Engineer: How does an antibody grip a surface crowded with lysines and arginines while also covering the nonpolar patches between them? The target is a DUF6883 domain-containing protein from Caulobacter.

Target sequence: MKLPGGESVQIDPRKLVDYALSPTHPVGKHKARLFASRLGLTQADAPALEAALRIAAASQDATLIKSDAWGQRWQIDFMFQFGALSAMITSGWIVPADGSAVRLTSVFIARDPG

Starting antibody Fv: VH: QVQLQESGPGLVKPSETLSLTCTVSGGSIRDSEVIWGWIRQPPGKGLEWIGSILGEIFPDYNPSLKSRVTISVDTSKNQFSLKMNSMTAADTAVYYCARQEFIDIGSPDDNEALIFDYWGQGTLVTVSS VL: QSALTQPPSVSGAPGQRVAISCTGSSAISKLENNFHWYQQLPRTAPKLLIYGPHYRPSGVPDRFSGSQSGTSASLVITGLQPEDEADYFCQSIDDELDILVFGTGTKVTVL

Predicted structure:
């Protein structure tokens, strides 16, 4: 099943640069450590991750996780290649109840499934 | 659902090393979306974060304790552990293992918060001769 | 010595309103959504009560509410019930030490 509206998503670059890839954000630093360790991917590489997220949103299978007052929350897992390294990425998306564009909510490196 | 259970000695002699293990069931210790932590509570007192570990390799420790604390993971047993050297009477406490999860805070425009969502039942460790 | 200070105790009669302050030093993170509250019933592990700073997990009654102003937070219990007698802890992040901190804790007594 594909992400509804996934061909035209919004990605706030601050969710990448200032959070998930930020080594200094009090919460996001935990995600940033994994991106750097597994992929060598840092804040300067945010455009590459954003591009991969846009492709994944348009093309990969998505799973509906839950619905709440804000809308439907979907998950997309995809293999991301960055230079010679690769890792599974888990991305969260919202299809808003108010009909606005689908937006990225979260991104992180998935660990090996156990 | 995720369950956590502490195991280890209830009595430790002064100057010796405490070793506690937390067994995780209903979830994987390798989950990159969660962080595994240790918290303690002296009898009748408040909670003190000891440390946490992300991804088997990224521990963070309370600076007041970091010189004598090690947190490690055993993926083959789905466990994480606390070692604390040089125990004193002041270290007598209930020790909890807990899971930290990134949680949506309502608005999709906000970044996630990090909270303790599952706790073990706690184990009393007494430091006495 | 915690960067988050709470009153040691508050009390109220059933049906009354109590408020618990959580006062942060300048070291506490200014993130608007990083104050959380845990309820600890007697001889049990803490349980998440409020997160970031006013959301309630499923099963928490709406008589519990939270708020934040800068590096400080408040938990309010309206319609106080005997089962609310517990210890309450706020939790945030110390940005200077880059660590998790719990507040000093507040015992709520129902008269």
């Amino acid at each position: 099943m594909k992400l509804p509206g996934g061909e035209s998503v919004q990605i706030d670059p601050r969710k990448l640069v200032d959070y998930a890839l930020s080594p200094t954000h009090p919460v996001g630093k935990h995600k940033a450590r994994l991106f750097a360790s597994r992929l060598g991917l840092t804040q300067a590489d945010a455009p590459a991750l954003e591009a991969a997220l846009r492709i994944a949103a348009a093309s990969q299978d998505a799973t509906l996780i839950k619905s709440d007052a804000w809308g439907q929350r979907w998950q997309i897992d995809f293999m991301f290649q960055f230079g010679a390294l690769s890792a599974m990425i888990t991305s969260g998306w919202i299809v808003p109840a108010d009909g606005s564009a689908v937006r990225l909510t979260s991104v992180f490196i998935a660990r090996d499934p156990g | 659902q995720v369950q956590l259970q502490e195991s280890g000695p209830g009595l430790v002699k002064p100057s010796e090393t405490l070793s506690l293990t937390c067994t995780v069931s209903g979830g994987s210790i390798r989950d990159s979306e969660v962080i595994w932590g240790w918290i303690r509570q002296p009898p009748g007192k408040g909670l003190e974060w000891i440390g946490s570990i992300l991804g088997e390799i990224f521990p963070d420790y309370n600076p007041s304790l970091k010189s004598r604390v090690t947190i490690s993971v055993d993926t083959s047993k789905n466990q994480f552990s606390l070692k604390m050297n040089s125990m004193t009477a002041a270290d007598t406490a209930v020790y909890y293992c807990a899971r930290q999860e990134f949680i949506d805070i309502g608005s999709p425009d906000d970044n996630e918060a990090l909270i303790f969502d599952y706790w073990g039942q706690g184990t009393l460790v007494t430091v006495s001769s | 010595q915690s960067a988050l200070t709470q009153p040691p105790s508050v009390s109220g009669a059933p049906g009354q309103r109590v408020a618990i302050s959580c006062t942060g030093s300048s070291a506490i993170s200014k993130l608007e959504n990083n104050f959380h509250w845990y309820q600890q019933l007697p001889r049990t592990a803490p349980k998440l009560l409020i997160y970031g700073p006013h959301y309630r997990p499923s099963g928490v009654p709406d008589r519990f509410s939270g708020s934040q102003s800068g590096t400080s937070a408040s938990l309010v219990i309206t319609g106080l019930q005997p089962e609310d007698e517990a210890d309450y802890f706020c939790q945030s992040i110390d940005d200077e030490l880059d660590i998790l901190v719990f507040g000093t804790g507040t015992k709520v007594t129902v008269l």

Analyst: Numbering is sequential along each chain. Antibody residues are marked heavy or light, and the rest are the target's. All structures and binding effects here are computed predictions, not experimental measurements.

Engineer: Take glutamine in place of heavy Glu33, tyrosine in place of heavy Phe102 and proline in place of heavy Gly106. The originals touch Phe108, Val27 and Lys31, and Trp70 and Arg73, respectively. Does predicted affinity go up or down?

Analyst: Neither, it seems, so the starting design stays. Glutamine reaches Arg111 and tyrosine hydrogen-bonds to Val27's backbone, but proline loses glycine's backbone hydrogen bonds. These effects may cancel.

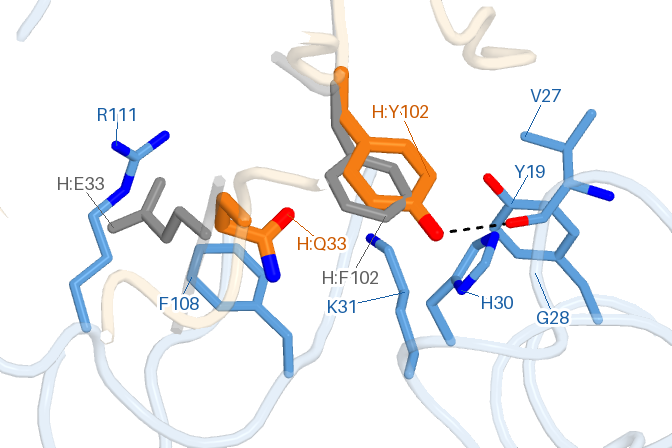
Heavy Phe102 to tyrosine and heavy Glu33 to glutamine near Val27, Phe108 and Arg111, with old side chains gray, new ones orange and the target blue. Only one of the repeated predictions is pictured each time, with dashes for its possible hydrogen bonds; the text goes by what most predictions agree on, which may be fewer bonds.

Engineer: Try phenylalanine in place of heavy Gly55, isoleucine in place of heavy Phe58 and tyrosine in place of heavy Ser107. Glycine has no steady contact, phenylalanine lies against Arg33, Leu34 and Ser37, and serine meets Trp70. Up, down or flat?

Analyst: Down, by prediction. Tyrosine adds Ile94, but isoleucine loses hold of the helix, perhaps the greater cost.

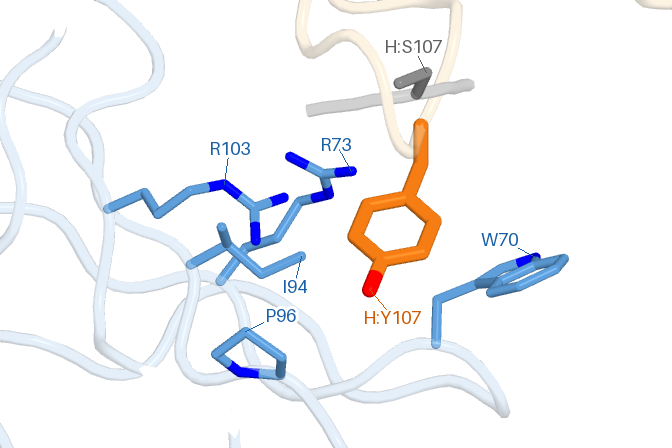
Heavy Ser107 to tyrosine, with Trp70 and Ile94.

Engineer: What's the verdict on glutamate in place of heavy Leu54, serine in place of heavy Asp60 and asparagine in place of heavy Pro108? Leucine covers His30 and Leu34, aspartate pairs with Arg33, and proline rests on Trp70 and Ile94.

Analyst: Unfavorable: weaker predicted binding. Glutamate takes over the Arg33 salt bridge and asparagine bonds to Arg103, but these polar gains probably cannot repay the lost nonpolar packing.

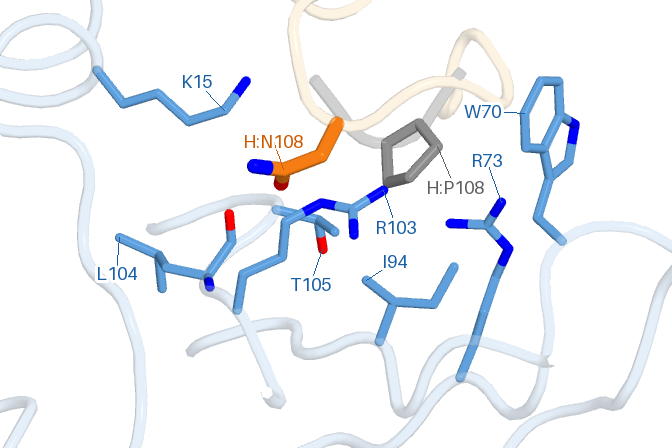
Heavy Pro108 to asparagine, with Trp70, Ile94 and Arg103.

Engineer: Rate glutamine in place of heavy Glu33 and proline in place of heavy Gly106, now with glycine in place of heavy Ile57, which grazes Ser37.

Analyst: Positive, most likely, in the model, making this the best design so far. Glutamine hydrogen-bonds to Arg111, and proline both bonds to and packs against Trp70. Glycine makes no steady contact but may let CDR-H2 resettle, since heavy Glu56 now pairs with Arg38.

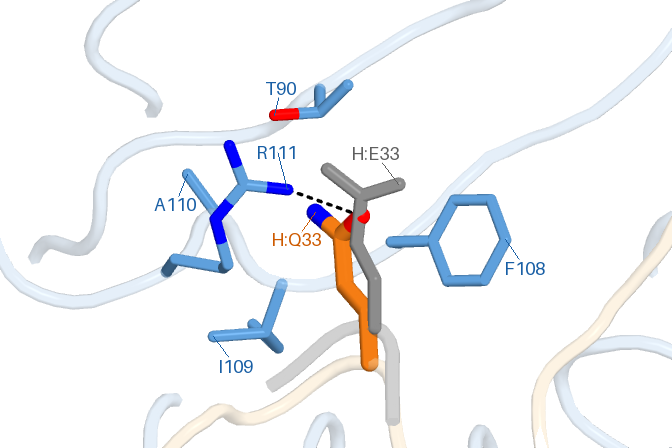
Heavy Glu33 to glutamine, with Phe108 and Arg111.

Engineer: From there, take lysine in place of heavy Asp31, arginine in place of heavy Gln33 and valine in place of heavy Asp110. The first two touch Arg111, and the third pairs with Arg103. Is binding tighter?

Analyst: No, it is predicted to loosen. The Arg111 hydrogen bond and Arg103 salt bridge disappear. Adding positive charge and removing an acid probably suits this basic surface poorly.

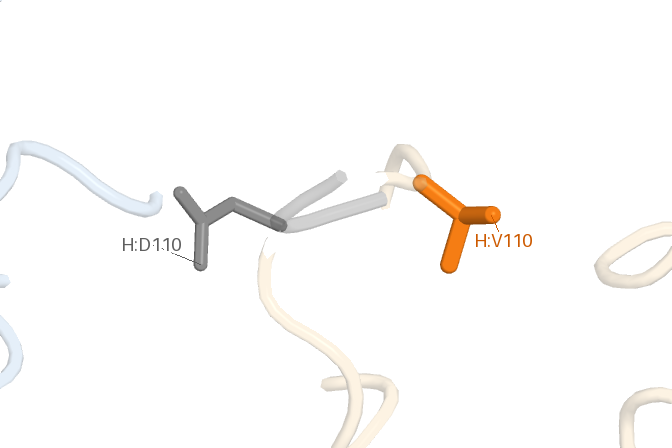
Heavy Asp110 to valine, with the old binder laid onto the new pose and no target residue close enough to draw.

Engineer: Consider threonine in place of heavy Ser32, phenylalanine in place of heavy Gly55 and tyrosine in place of light Asn34. Serine bonds to the backbone of Ile109 through Arg111, glycine has no steady partner, and asparagine brushes Val27. Would binding stay the same?

Analyst: No, it is expected to increase, and this becomes the best design so far. Threonine keeps those bonds and adds Leu34 packing, plausibly through its extra methyl. Phenylalanine only skims Arg38 and Asp112, and tyrosine makes no lasting contact, though no substitution is isolated.

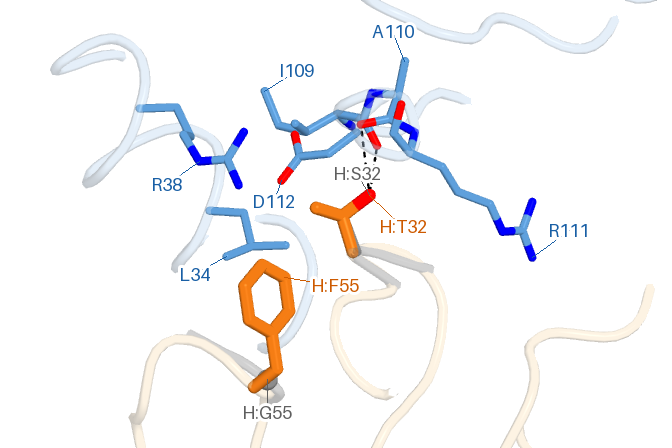
Heavy Ser32 to threonine and heavy Gly55 to phenylalanine, with Leu34, Arg38 and Ile109 through Asp112.

Engineer: Next come tryptophan in place of heavy Ile35, arginine in place of heavy Leu54 and valine in place of light Ile93. The originals touch His30, the helix from His30 to Leu34, and Pro26, respectively. Which way does affinity move?

Analyst: Sharply down, the prediction says. Tryptophan bonds to His30 and valine retains Pro26, but arginine keeps only Leu34. Repulsion from Arg33 or crowding by tryptophan may contribute.

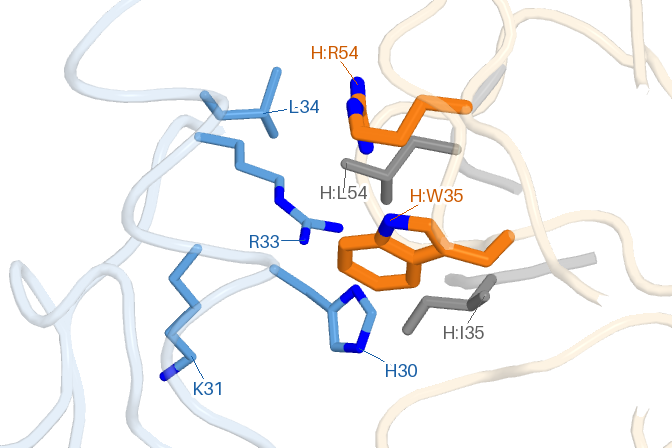
Heavy Leu54 to arginine and heavy Ile35 to tryptophan, with His30, Arg33 and Leu34.

Engineer: Try serine in place of heavy Asp31, phenylalanine in place of heavy Leu54 and methionine in place of heavy Ser107. Aspartate now pairs with Arg111, leucine sits on that helix, and serine grazes Trp70 and Arg103. Up, down or flat?

Analyst: Far down, as modelled. Methionine packs against Trp70 and Ile94, but a hydrogen bond replaces the salt bridge, and phenylalanine loses His30 and Arg33. Leucine's shape may matter as much as its greasiness.

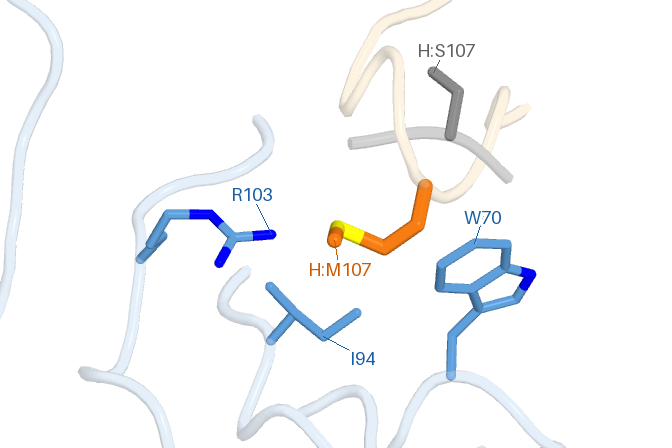
Heavy Ser107 to methionine, with Trp70 and Ile94.

Engineer: Your verdict on methionine in place of heavy Thr32, glutamate in place of heavy Gln33 and tyrosine in place of light Asp98? The heavy pair hydrogen-bonds along the Ile109 strand, and aspartate pairs with Lys29.

Analyst: Unfavorable: much weaker predicted binding. Methionine reaches Arg38 and tyrosine Thr24, but the heavy pair's hydrogen bonds and the salt bridge vanish. The target's backbone seems to need donors, which methionine and glutamate side chains lack.

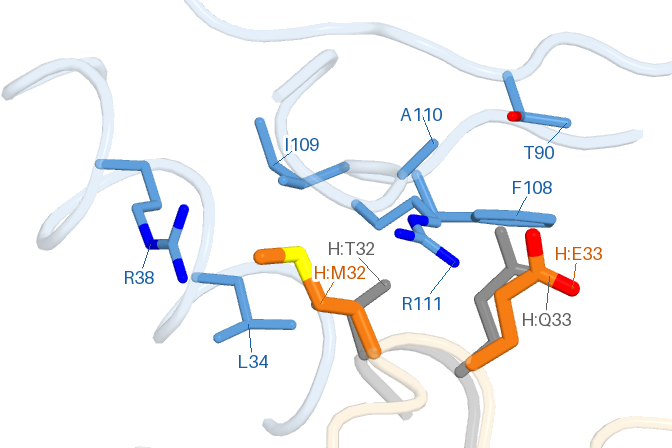
Heavy Thr32 to methionine and heavy Gln33 to glutamate, with Leu34 and Phe108 through Arg111.

Engineer: Rate tyrosine in place of heavy Phe102, glycine in place of heavy Ser107 and arginine in place of heavy Asn111. Phenylalanine touches Val27, Lys31 and Phe108, serine brushes Trp70, and asparagine brushes Lys15.

Analyst: Null, most likely, by computation, so nothing carries forward. Tyrosine preserves the ring's contacts and bonds to Val27's backbone. The other positions stay peripheral, which may explain the tolerance.

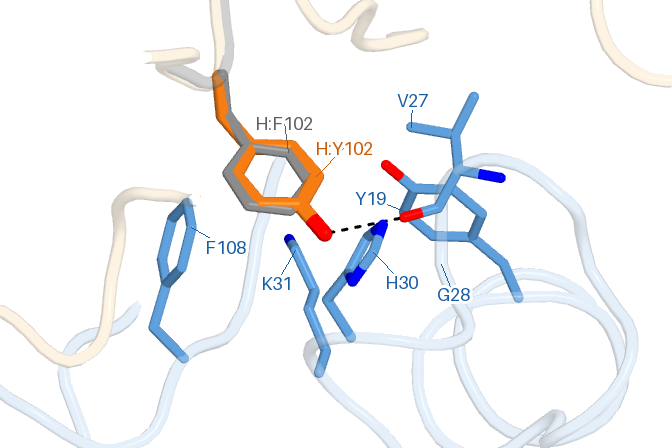
Heavy Phe102 to tyrosine, with Val27, Lys31 and Phe108.

Engineer: Take tyrosine in place of heavy Gln33, phenylalanine in place of heavy Pro106 and tryptophan in place of heavy Pro108. Glutamine bonds to Ile109 and Arg111, and both prolines rest on Trp70. Does this mutant bind more tightly?

Analyst: No, less tightly in the model. Tyrosine packs more widely but loses the Arg111 hydrogen bond. Tryptophan stays on Trp70, while phenylalanine trades it for Arg73. Bulk apparently cannot replace fit.

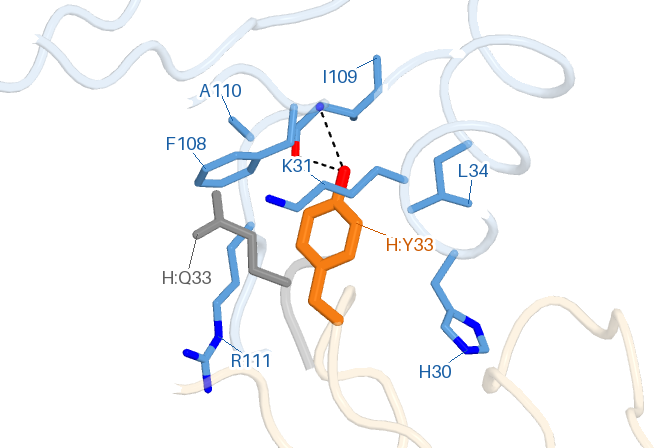
Heavy Gln33 to tyrosine, with Lys31, Leu34, Phe108 and Arg111.

Engineer: With tryptophan in place of heavy Gln33, on the strand, and methionine in place of both heavy Ser107 and heavy Pro108, beside Trp70, would binding hold steady?

Analyst: No, it is predicted to decrease. The methionines gain little. Tryptophan reaches Thr90 but drops the Arg111 hydrogen bond, and heavy Thr32 loses Ile109, suggesting crowding.

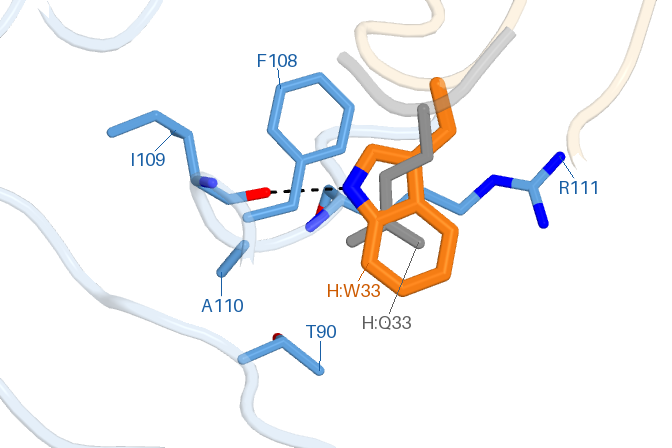
Heavy Gln33 to tryptophan, with Thr90, Phe108 and Arg111.

Engineer: Consider glutamate in place of heavy Asp31, histidine in place of heavy Phe58 and arginine in place of heavy Leu114. The originals contact Arg111, Arg33 and Val27, respectively. Up or down?

Analyst: Steeply down, by prediction. Those contacts persist and arginine adds His30, so they don't explain the drop. Heavy Thr32 and heavy Gln33 do lose hydrogen bonds, and charge beside nonpolar Val27 may be costly.

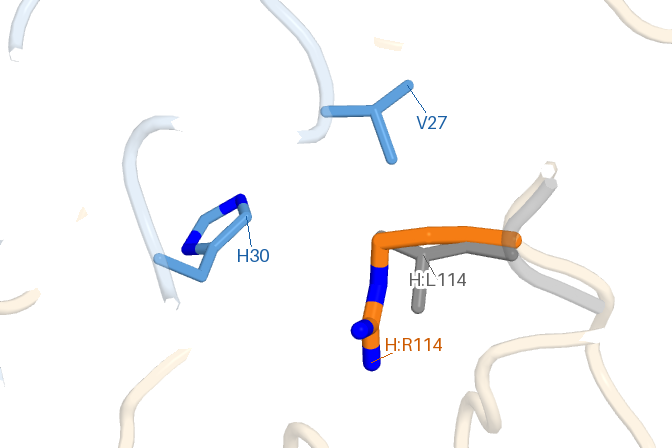
Heavy Leu114 to arginine, with Val27 and His30.

Engineer: Try tyrosine in place of heavy Phe102, which lies on Val27, Lys31 and Phe108, with alanine in place of heavy Pro106 and aspartate in place of heavy Ser107, both by Trp70. Up, down or flat?

Analyst: Flat, as computed, so the best design so far stands. Tyrosine again bonds to Val27, alanine keeps proline's contacts, and aspartate only grazes Trp70. The proline ring itself seems dispensable.

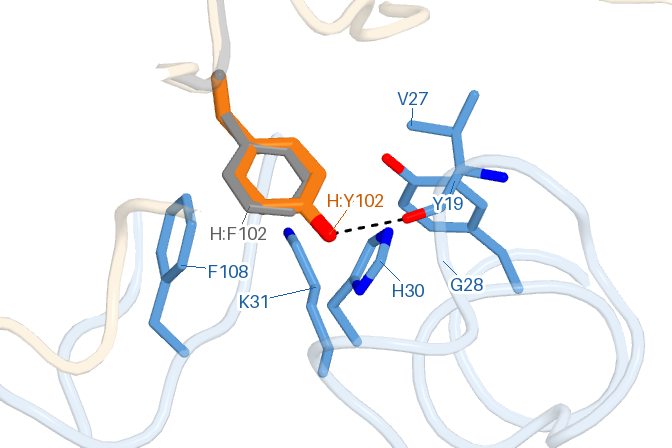
Heavy Phe102 to tyrosine, with Val27, Lys31 and Phe108.

Engineer: And the verdict on arginine in place of heavy Thr32, glutamate in place of heavy Phe102 and tyrosine in place of light Ile93? The originals hold Leu34 and the strand, the Val27 patch, and Pro26.

Analyst: Unfavorable: far weaker predicted binding. Tyrosine bonds to Lys29 and glutamate pairs with Lys31, but the aromatic packing at heavy 102 is gone. Arginine loses hydrogen bonds to the strand and sits near Arg38, probably repelling it.

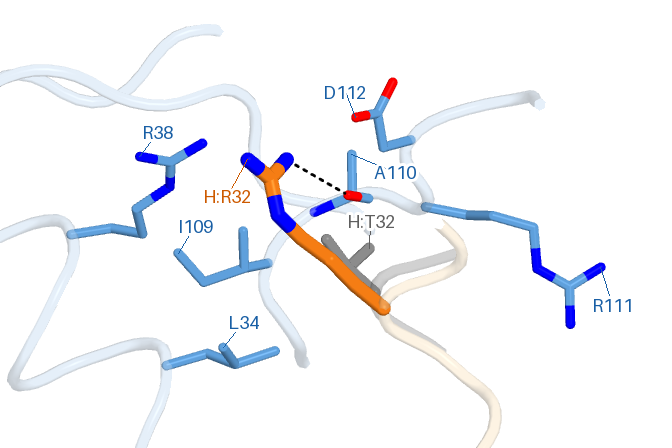
Heavy Thr32 to arginine, with Leu34, Arg38 and Ile109.

Engineer: Which design comes out best?

Analyst: The mutant carrying heavy Thr32, Gln33, Phe55, Gly57 and Pro106 with light Tyr34. It is predicted to bind better than the start, with a confidently modelled interface.

Its sequence: VH: QVQLQESGPGLVKPSETLSLTCTVSGGSIRDTQVIWGWIRQPPGKGLEWIGSILFEGFPDYNPSLKSRVTISVDTSKNQFSLKMNSMTAADTAVYYCARQEFIDIPSPDDNEALIFDYWGQGTLVTVSS VL: QSALTQPPSVSGAPGQRVAISCTGSSAISKLENYFHWYQQLPRTAPKLLIYGPHYRPSGVPDRFSGSQSGTSASLVITGLQPEDEADYFCQSIDDELDILVFGTGTKVTVL

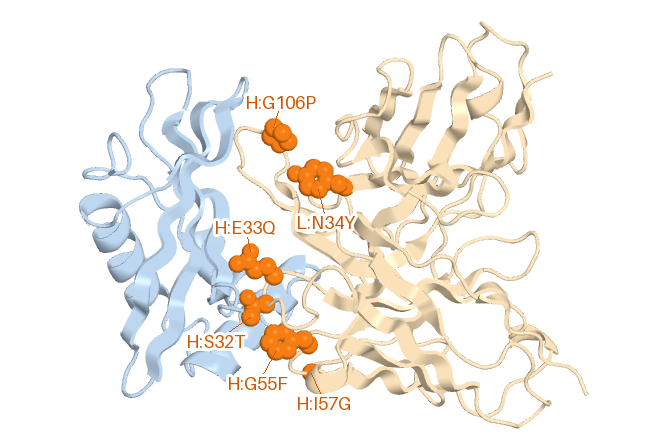
The final complex, with the target pale blue, the binder pale orange and side chains changed from the start as orange spheres.

Engineer: So what does this target want?

Analyst: Substitutions came in groups, so individual roles are inferred. The predictions favor modestly sized hydrogen-bond donors at heavy 32 and 33, against Ile109 through Arg111. They favor leucine at heavy 54 and phenylalanine at heavy 58 on the helix, an aromatic ring at heavy 102, and compact residues at heavy 106 and 108 against Trp70. Acids at heavy 31, 56, 60, 110 and 112 and light 98 match the basic side chains. They disfavor positive charge facing the target, bulk along the strand, and trading nonpolar packing for a salt bridge.